Student: The target is the bacterial ribosomal RNA large subunit methyltransferase H: MKIKIISVGKAKNKHIIHMSNDYKNRIKHYTKLEEVVLKSGTNQFENEKILAHLKNDTGLVFALSEDGLSFGSNDFAKMISRVTDQISFIIGGPEGIGSEVKENCNQVIALSSMTFTHEMAQLFLLEQIYRAFTILQNKKYHK

The starting design is a 63-residue minibinder: DEKKESIIKFLKELLKPLEKKGILTKEEQEEFRKRLSDPNVTEDELHEIAHEFREKAQEHAQQ

In silico complex, binder last:
Amino acid sequence: MKIKIISVGKAKNKHIIHMSNDYKNRIKHYTKLEEVVLKSGTNQFENEKILAHLKNDTGLVFALSEDGLSFGSNDFAKMISRVTDQISFIIGGPEGIGSEVKENCNQVIALSSMTFTHEMAQLFLLEQIYRAFTILQNKKYHK
Amino acid sequence: DEKKESIIKFLKELLKPLEKKGILTKEEQEEFRKRLSDPNVTEDELHEIAHEFREKAQEHAQQ
Repeated sequence: MKIKIISVGKAKNKHIIHMSNDYKNRIKHYTKLEEVVLKSGTNQFENEKILAHLKNDTGLVFALSEDGLSFGSNDFAKMISRVTDQISFIIGGPEGIGSEVKENCNQVIALSSMTFTHEMAQLFLLEQIYRAFTILQNKKYHK
Repeated sequence: DEKKESIIKFLKELLKPLEKKGILTKEEQEEFRKRLSDPNVTEDELHEIAHEFREKAQEHAQQ
């Protein structure tokens, strides 16, 4: 299994960077993790870059948007456990992702992005992925 | 270490915004502040606190 995170723009807050790196290191104990950071710009430019990248993506593609489906930690873990090859997560820029991008994704999921900044949404996606693997590990070791 | 202190500072900075948005009660904010201020707090505990923040924000968004 491989997880790919496609994001627009680079985190600049040093605390978010440190905590994100800690989650990435923890996730790498469970699975392969690839990061793709796309250049920021106008919302149109960003969405065009996302679409260009998705053209060659062979995995299950999940877009983060506030209008998507909300998953508790157990349901999110269950969703990840069903995939054997690759899952790709898309985090747009501050203005979000457009409908054309969403139409080219397999699932649109919601994090509480309206509560958190774009950089924090990236961090909390990593937290949710990490939590999913800890849940799956515990189920593996339970009778 | 400096990474752990950076995470503690970041999580403390989230407490008041989360309370202002109604995601945390004043009592919950103080309980989290106590956990974050524990001199023996571990990285695992910091990740548990972050998890709890995300869950509470998600619950709030569903209301």

Where do they meet?

Tutor: Every structure and binding effect here is a model's prediction, not an experimental finding. The binder's first helix lies against target His15, Ile16, Met19, Phe116, Met120 and Leu123. Its third helix runs across a more polar stretch of the target, from Asp22, Tyr23 and Arg26 past Glu127 and Arg131 to Ser70. We compare each mutant with the parent, the best design so far.

Student: With aspartate in place of binder His47, tryptophan in place of Glu48 and asparagine in place of Arg54, is predicted binding more or less avid?

Tutor: Far less avid, and the model cannot place the mutant reliably. All three sit in the third helix. His47 hydrogen-bonds to target Asp22, Tyr23 and Arg26, while Glu48 and Arg54 form salt bridges with target Arg131 and Glu127. Removing those charges and putting an acid near Asp22 could each hurt.

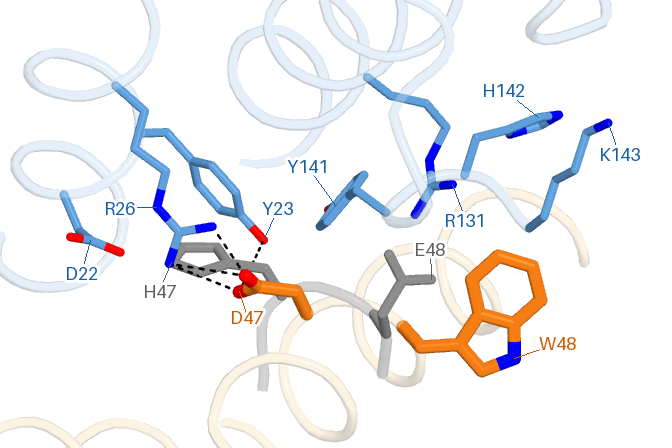
Aspartate for His47 and tryptophan for Glu48 near target Asp22, Arg26 and Arg131, with old side chains gray, new ones orange and target residues blue. These views use one predicted model apiece and draw its polar contacts as dashes; some don't hold up in repeat predictions, and the text doesn't count them.

Student: What is the predicted outcome of glutamate in place of Asp44?

Tutor: No meaningful shift, so the parent stays. Either acid at this third-helix position pairs with target Arg26, which suggests the extra length is tolerated.

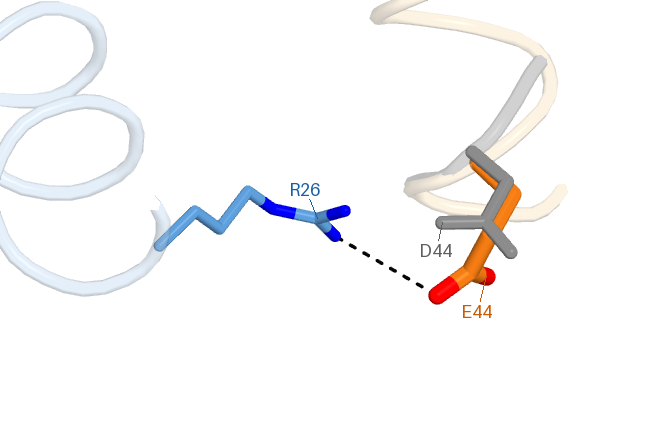
Glutamate for Asp44, with target Arg26.

Student: Does glutamine in place of each of Glu43, Glu48 and Ala57 make modelled binding tighter or looser?

Tutor: Much looser, and the binder shifts position. The neutral amides in the third helix lose the salt bridges to target Arg26 and Arg131. Gln57 hydrogen-bonds to target Ser70, whereas alanine rested on target Phe116. The lost charges are plausible causes, but no substitution is isolated.

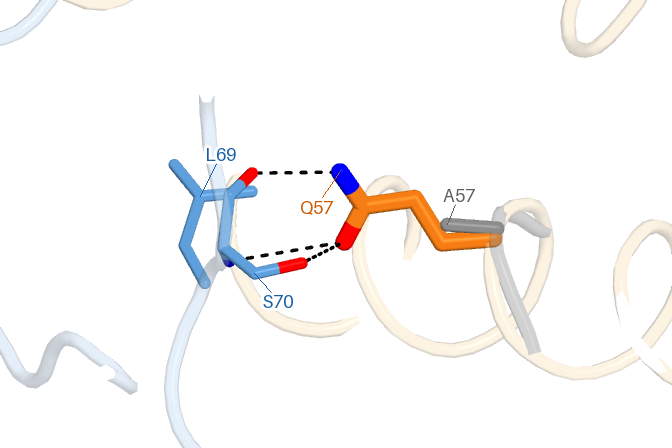
Glutamine for Ala57 near target Leu69 and Ser70, with the old binder laid onto the new pose.

Student: Is aspartate in place of Phe53 expected to bind more or less avidly?

Tutor: Less avidly. This third-helix ring only grazes target Phe116, and aspartate finds no lasting partner. Direct contacts explain little here; perhaps the ring supports the binder's own fold.

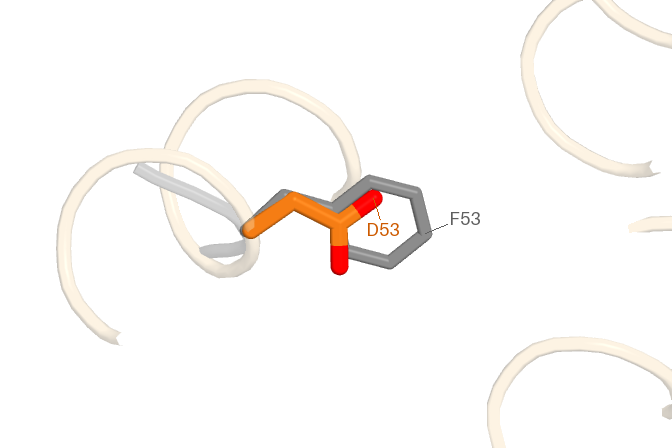
Aspartate for Phe53, with no target residue close enough to draw.

Student: What does methionine in place of Ser6 do to predicted binding?

Tutor: It reduces it. In the first helix, serine hydrogen-bonds to target His15 and touches His18. Methionine trades that for packing against target Lys14 and His15, and binder Leu11 loses target Met19. The exchange seems a poor fit for this parent.

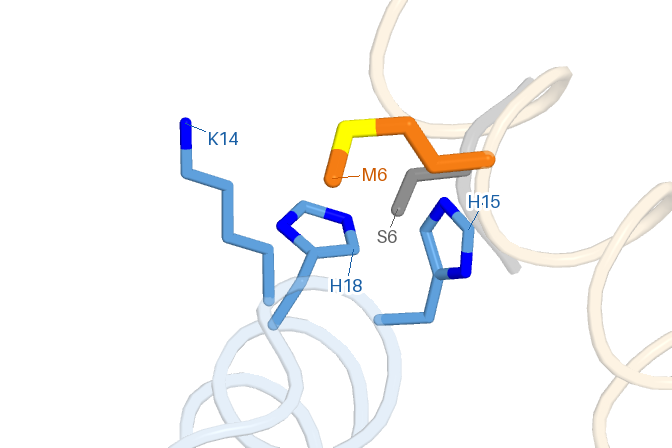
Methionine for Ser6, with target Lys14, His15 and His18.

Student: Is histidine in place of Ala57 tighter or looser in the model?

Tutor: Looser. Both side chains touch target Phe116, but the mutant loses the salt bridge from binder Glu43 to target Arg26 and the contact from Ile23 to target Thr115. The bulkier ring may nudge the third helix out of place.

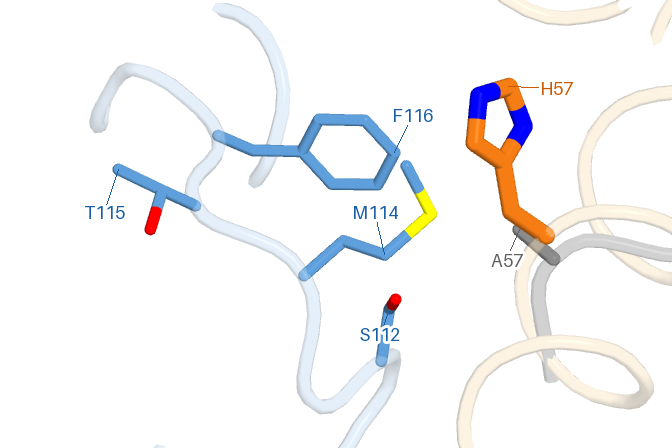
Histidine for Ala57, with target Ser112, Met114, Thr115 and Phe116.

Student: Take arginine in place of Ile23, threonine in place of Glu48 and lysine in place of Gln58. More or less avid?

Tutor: Far less, by prediction, with no dependable pose. In the parent, Ile23 in a loop touches target Thr115, Glu48 pairs with target Arg131, and Gln58 hydrogen-bonds to target Ser70 and the Phe71 backbone. Adding positive charge while removing an acid may suit this surface poorly.

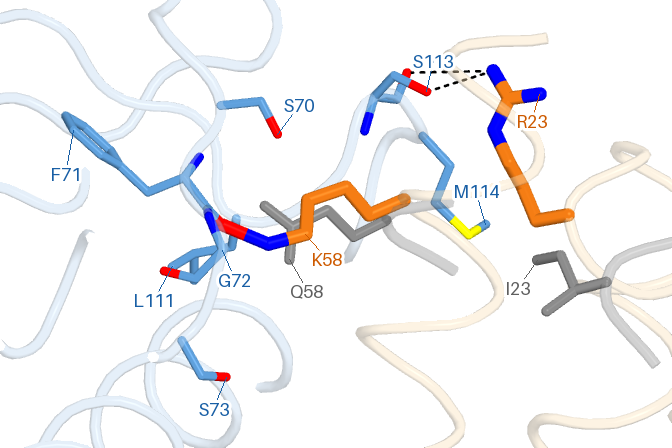
Lysine for Gln58 and arginine for Ile23, with target residues including Ser70, Phe71 and Met114.

Student: What is the computed outcome of glutamine in place of Glu13, histidine in place of Gln58 and methionine in place of Ala61?

Tutor: An improvement, and this becomes the parent. Late in the third helix, His58 keeps a hydrogen bond to target Ser70 and lays its ring along Ser70, Phe71 and Gly72. Met61 reaches target Ser112 and Ser113, where alanine had no steady partner. First-helix position 13 only brushes target His15 either way. Fuller packing on the target's loops is a likely reason, though the credit belongs to the set.

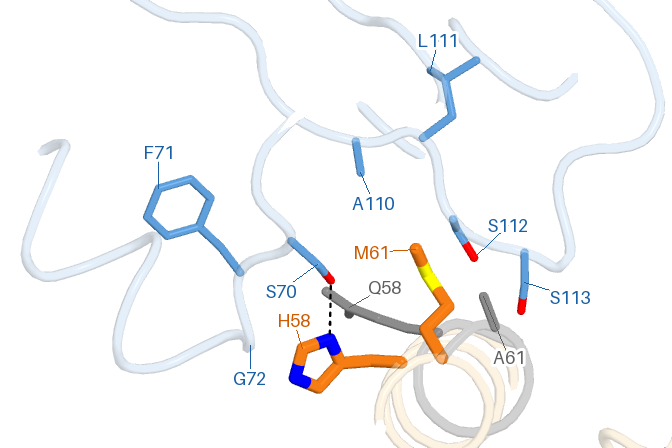
Histidine for Gln58 and methionine for Ala61, with target Ser70 to Gly72 and Ala110 to Ser113.

Student: With glycine in place of Ser6, aspartate in place of Arg54 and valine in place of Glu55, is the prediction tighter or looser?

Tutor: Much looser, with no reliable placement. The parent's Ser6 hydrogen-bonds to target His15, and Arg54 and Glu55 to target Ser73. Aspartate would also face target Glu127 with a like charge where arginine made a salt bridge. That repulsion is one suspect, and glycine's tendency to loosen helices is another.

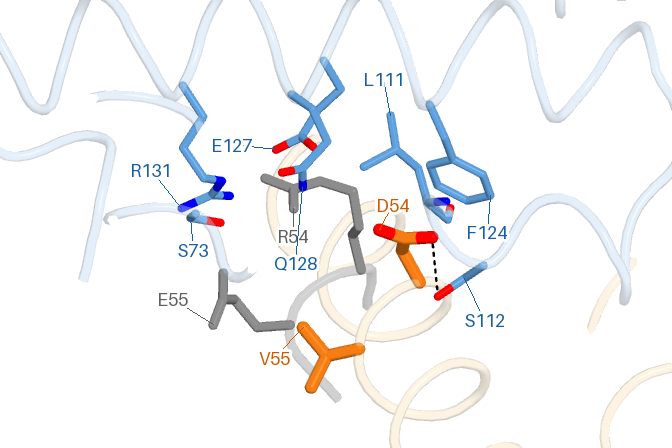
Aspartate for Arg54 and valine for Glu55, with target residues including Ser73, Glu127 and Gln128.

Student: Is phenylalanine in place of His47, with methionine in place of Phe53 and glutamine in place of His58, more or less avid?

Tutor: Less avid, the model says. Phe47 adds packing on target Met19 but cannot keep histidine's hydrogen bonds to target Asp22 and Tyr23. Met53 loses the ring's contact with target Met114, and Gln58 keeps only a bond to the target's Phe71 backbone. Any of these losses could contribute.

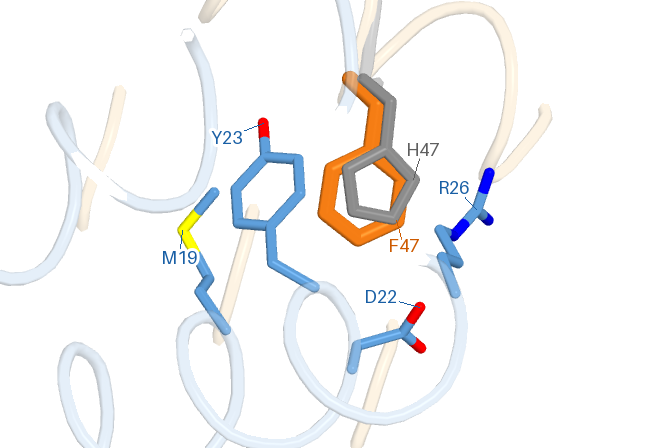
Phenylalanine for His47, with target Met19, Asp22, Tyr23 and Arg26.

Student: What is the predicted outcome of phenylalanine in place of His47 alone?

Tutor: A reduction. It makes the same exchange of hydrogen bonds for packing, and binder Leu14 and Pro17 leave target Phe116. In this parent, the added hydrophobic contact apparently does not cover the losses.

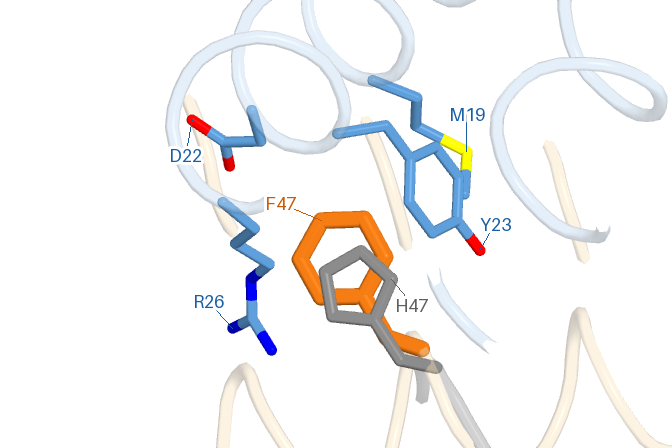
Phenylalanine for His47 as a single substitution, with target Met19, Asp22, Tyr23 and Arg26.

Student: And phenylalanine in place of His47, with aspartate in place of Glu48 and tryptophan in place of His60: tighter or looser?

Tutor: Tighter in the prediction, making it the new parent. Phe47 packs as before, and the shorter Asp48 keeps the salt bridge to target Arg131. Near the third helix's end, Trp60 lies against target Thr115, whereas histidine only skimmed target Ser113. Since Phe47 alone was unfavorable, the gain presumably needs one or both of its companions.

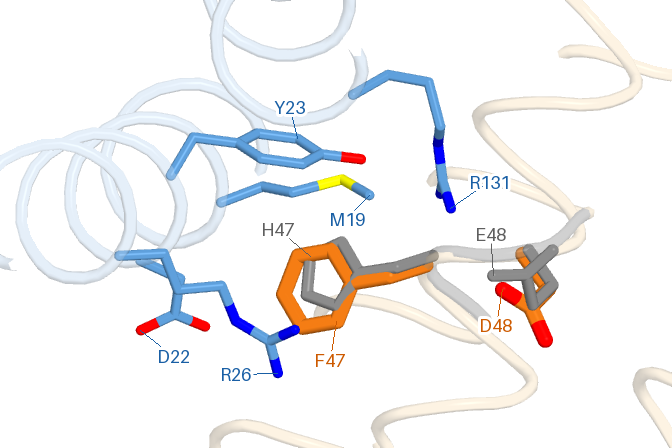
Phenylalanine for His47 and aspartate for Glu48, with target Met19, Asp22, Tyr23, Arg26 and Arg131.

Student: With glutamine in place of Leu18, tyrosine in place of Phe53 and histidine in place of Gln62, is modelled binding more or less avid?

Tutor: Far less avid, and no trustworthy pose emerges. First-helix Leu18 sits on target Phe116, Phe53 grazes that same ring, and Gln62 hydrogen-bonds to target Ser70. Making the neighbors of Phe116 more polar may be the trouble, but the effects cannot be separated.

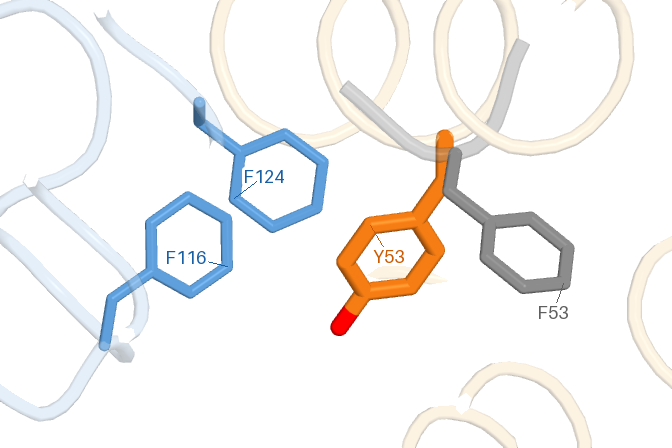
Tyrosine for Phe53, with target Phe116 and Phe124.

Student: What is the expected outcome of alanine in place of Phe10?

Tutor: An improvement, and it is carried forward. This first-helix ring touches target His15, Ile16, Met19, Met120 and Leu123, and alanine gives up the last two. But binder Leu11 now reaches target Met19, Leu14 reaches target Leu123, and Pro17 returns to target Phe116. I infer that the smaller side chain lets the helix settle better.

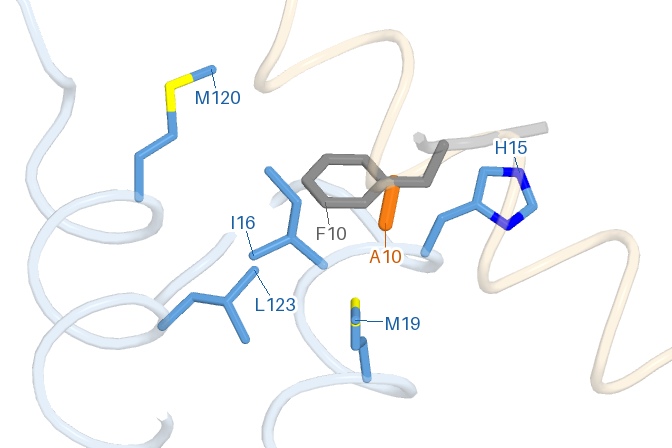
Alanine for Phe10, with target His15, Ile16, Met19, Met120 and Leu123.

Student: On this parent, is methionine in place of Ser6 predicted to be tighter or looser?

Tutor: Neither; it binds about as well, and serine stays. Hydrogen bonds to target His15 and His18 give way to packing on those residues and Lys14. Binder Gln13 gains hydrogen bonds to target Asn13 and His15, which may offset the cost seen earlier.

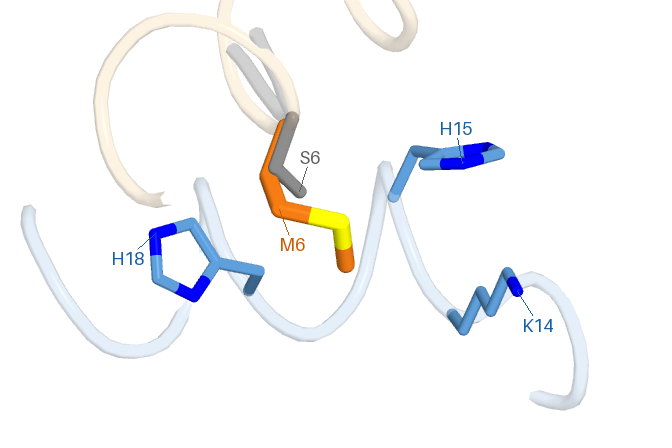
Methionine for Ser6, beside target Lys14, His15 and His18.

Student: Is glutamine in place of Leu14 more or less avid in the model?

Tutor: Far less avid, with no convincing pose. This first-helix leucine nestles against target Met120, Leu123 and Phe124. A polar amide would probably find few hydrogen-bond partners on that greasy patch, and here a single substitution accounts for the drop.

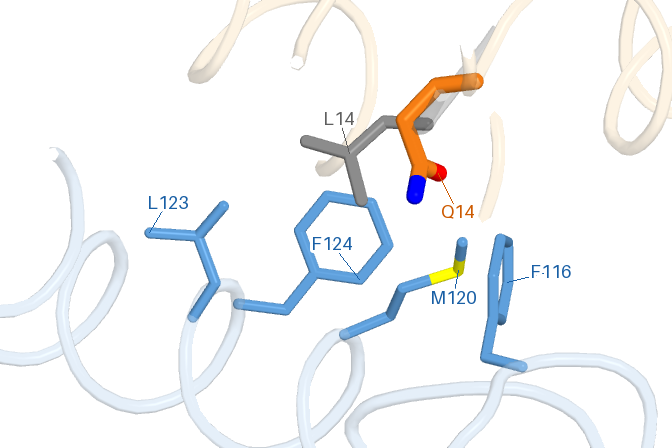
Glutamine for Leu14, laid onto the parent's pose, with target Phe116, Met120, Leu123 and Phe124.

Student: What is the predicted outcome of alanine in place of Lys9, proline in place of Leu11 and tyrosine in place of Phe47?

Tutor: A large reduction, and the mutant's position is uncertain. In the parent, Lys9 leans on target His15, and Leu11 and Phe47 both touch target Met19. Proline is a natural suspect because it disrupts backbone hydrogen bonding within the first helix, but it is not isolated.

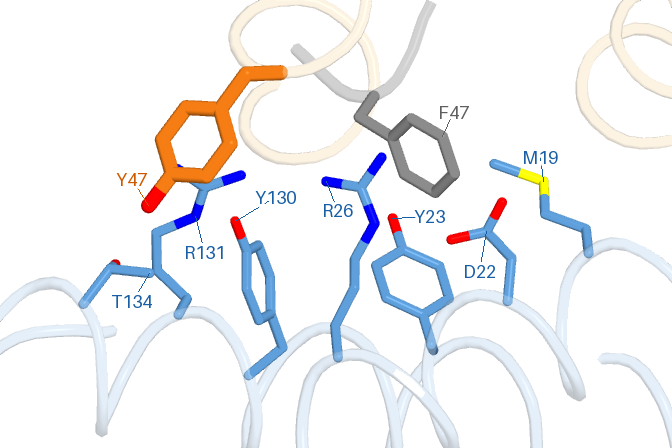
Tyrosine for Phe47, laid onto the parent's pose, with target residues including Met19, Asp22, Tyr23 and Arg26.

Student: With lysine in place of Arg54, tryptophan in place of His58 and leucine in place of Gln62, is computed binding tighter or looser?

Tutor: Looser. Lysine keeps the salt bridge to target Glu127 but loses the hydrogen bond to Ser73. Trp58 leaves the target's Ser70 loop for Ile109, Leu111 and Gln128, while Leu62 packs on Ser70, which glutamine only brushed. Binder Pro17 and Leu18 also slip off target Phe116, so the new packing may come at the expense of the overall fit.

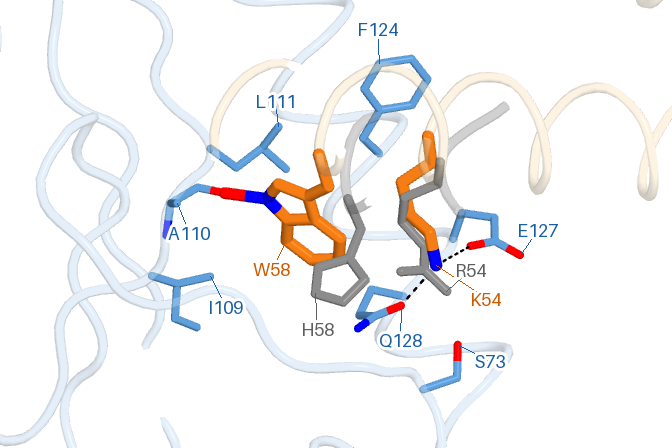
Lysine for Arg54 and tryptophan for His58, with target residues including Ser73, Ile109, Leu111, Glu127 and Gln128.

Student: Is phenylalanine in place of Ala10, with isoleucine in place of Leu11 and leucine in place of Glu43, expected to be more or less avid?

Tutor: Far less avid, and the model finds no firm pose. The parent's Ala10 and Leu11 fit against target Met19, and Glu43 pairs with target Arg26. Earlier parents bind in the model with Phe10, so the ring alone is an unlikely explanation. Branched isoleucine or the missing acid may contribute.

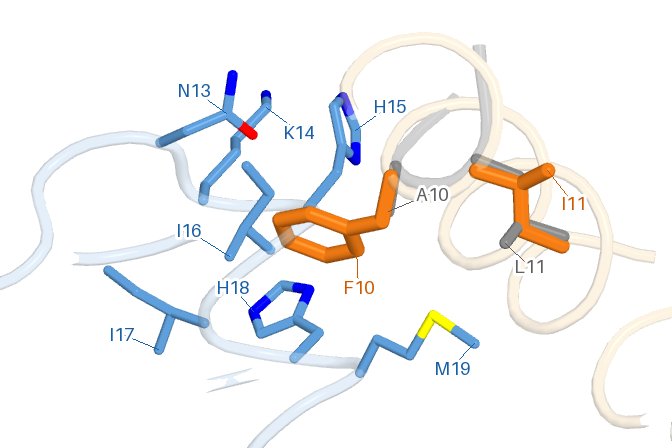
Phenylalanine for Ala10 and isoleucine for Leu11, laid onto the parent's pose, with target Asn13 to Met19.

Student: Which design is best overall?

Tutor: The one with Ala10, Gln13, Phe47, Asp48, His58, Trp60 and Met61. It is predicted to bind far better than the start, with a confidently modelled interface: DEKKESIIKALKQLLKPLEKKGILTKEEQEEFRKRLSDPNVTEDELFDIAHEFREKAHEWMQQ

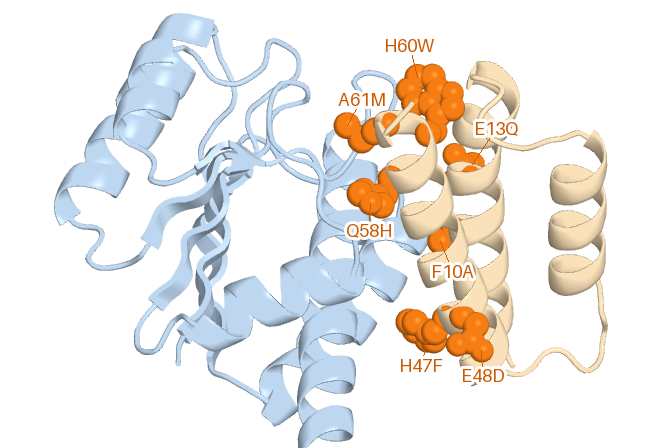
The final complex, with the target pale blue, the binder pale orange and side chains that differ from the start as orange spheres.

Student: So what does this target want from a binder?

Tutor: The predictions favor a hydrophobic first helix: leucine at 14 against target Met120, Leu123 and Phe124, Leu11 on target Met19, Pro17 and Leu18 on target Phe116, and small alanine at 10. In the third helix, they favor complementary charge, with Arg54 facing target Glu127 and acids near target Arg26 and Arg131. His51 hydrogen-bonds to target Glu127 and Arg131, while His58 and Met61 cover the target's loops.

Phe47 is favored only alongside Asp48 and Trp60, although neither of those keeps a steady target contact in the final model. The predictions disfavor glutamine at 14, aspartate at 53 and histidine at 57. Less certainly, because the substitutions come in groups, they argue against removing the paired charges or putting proline at 11.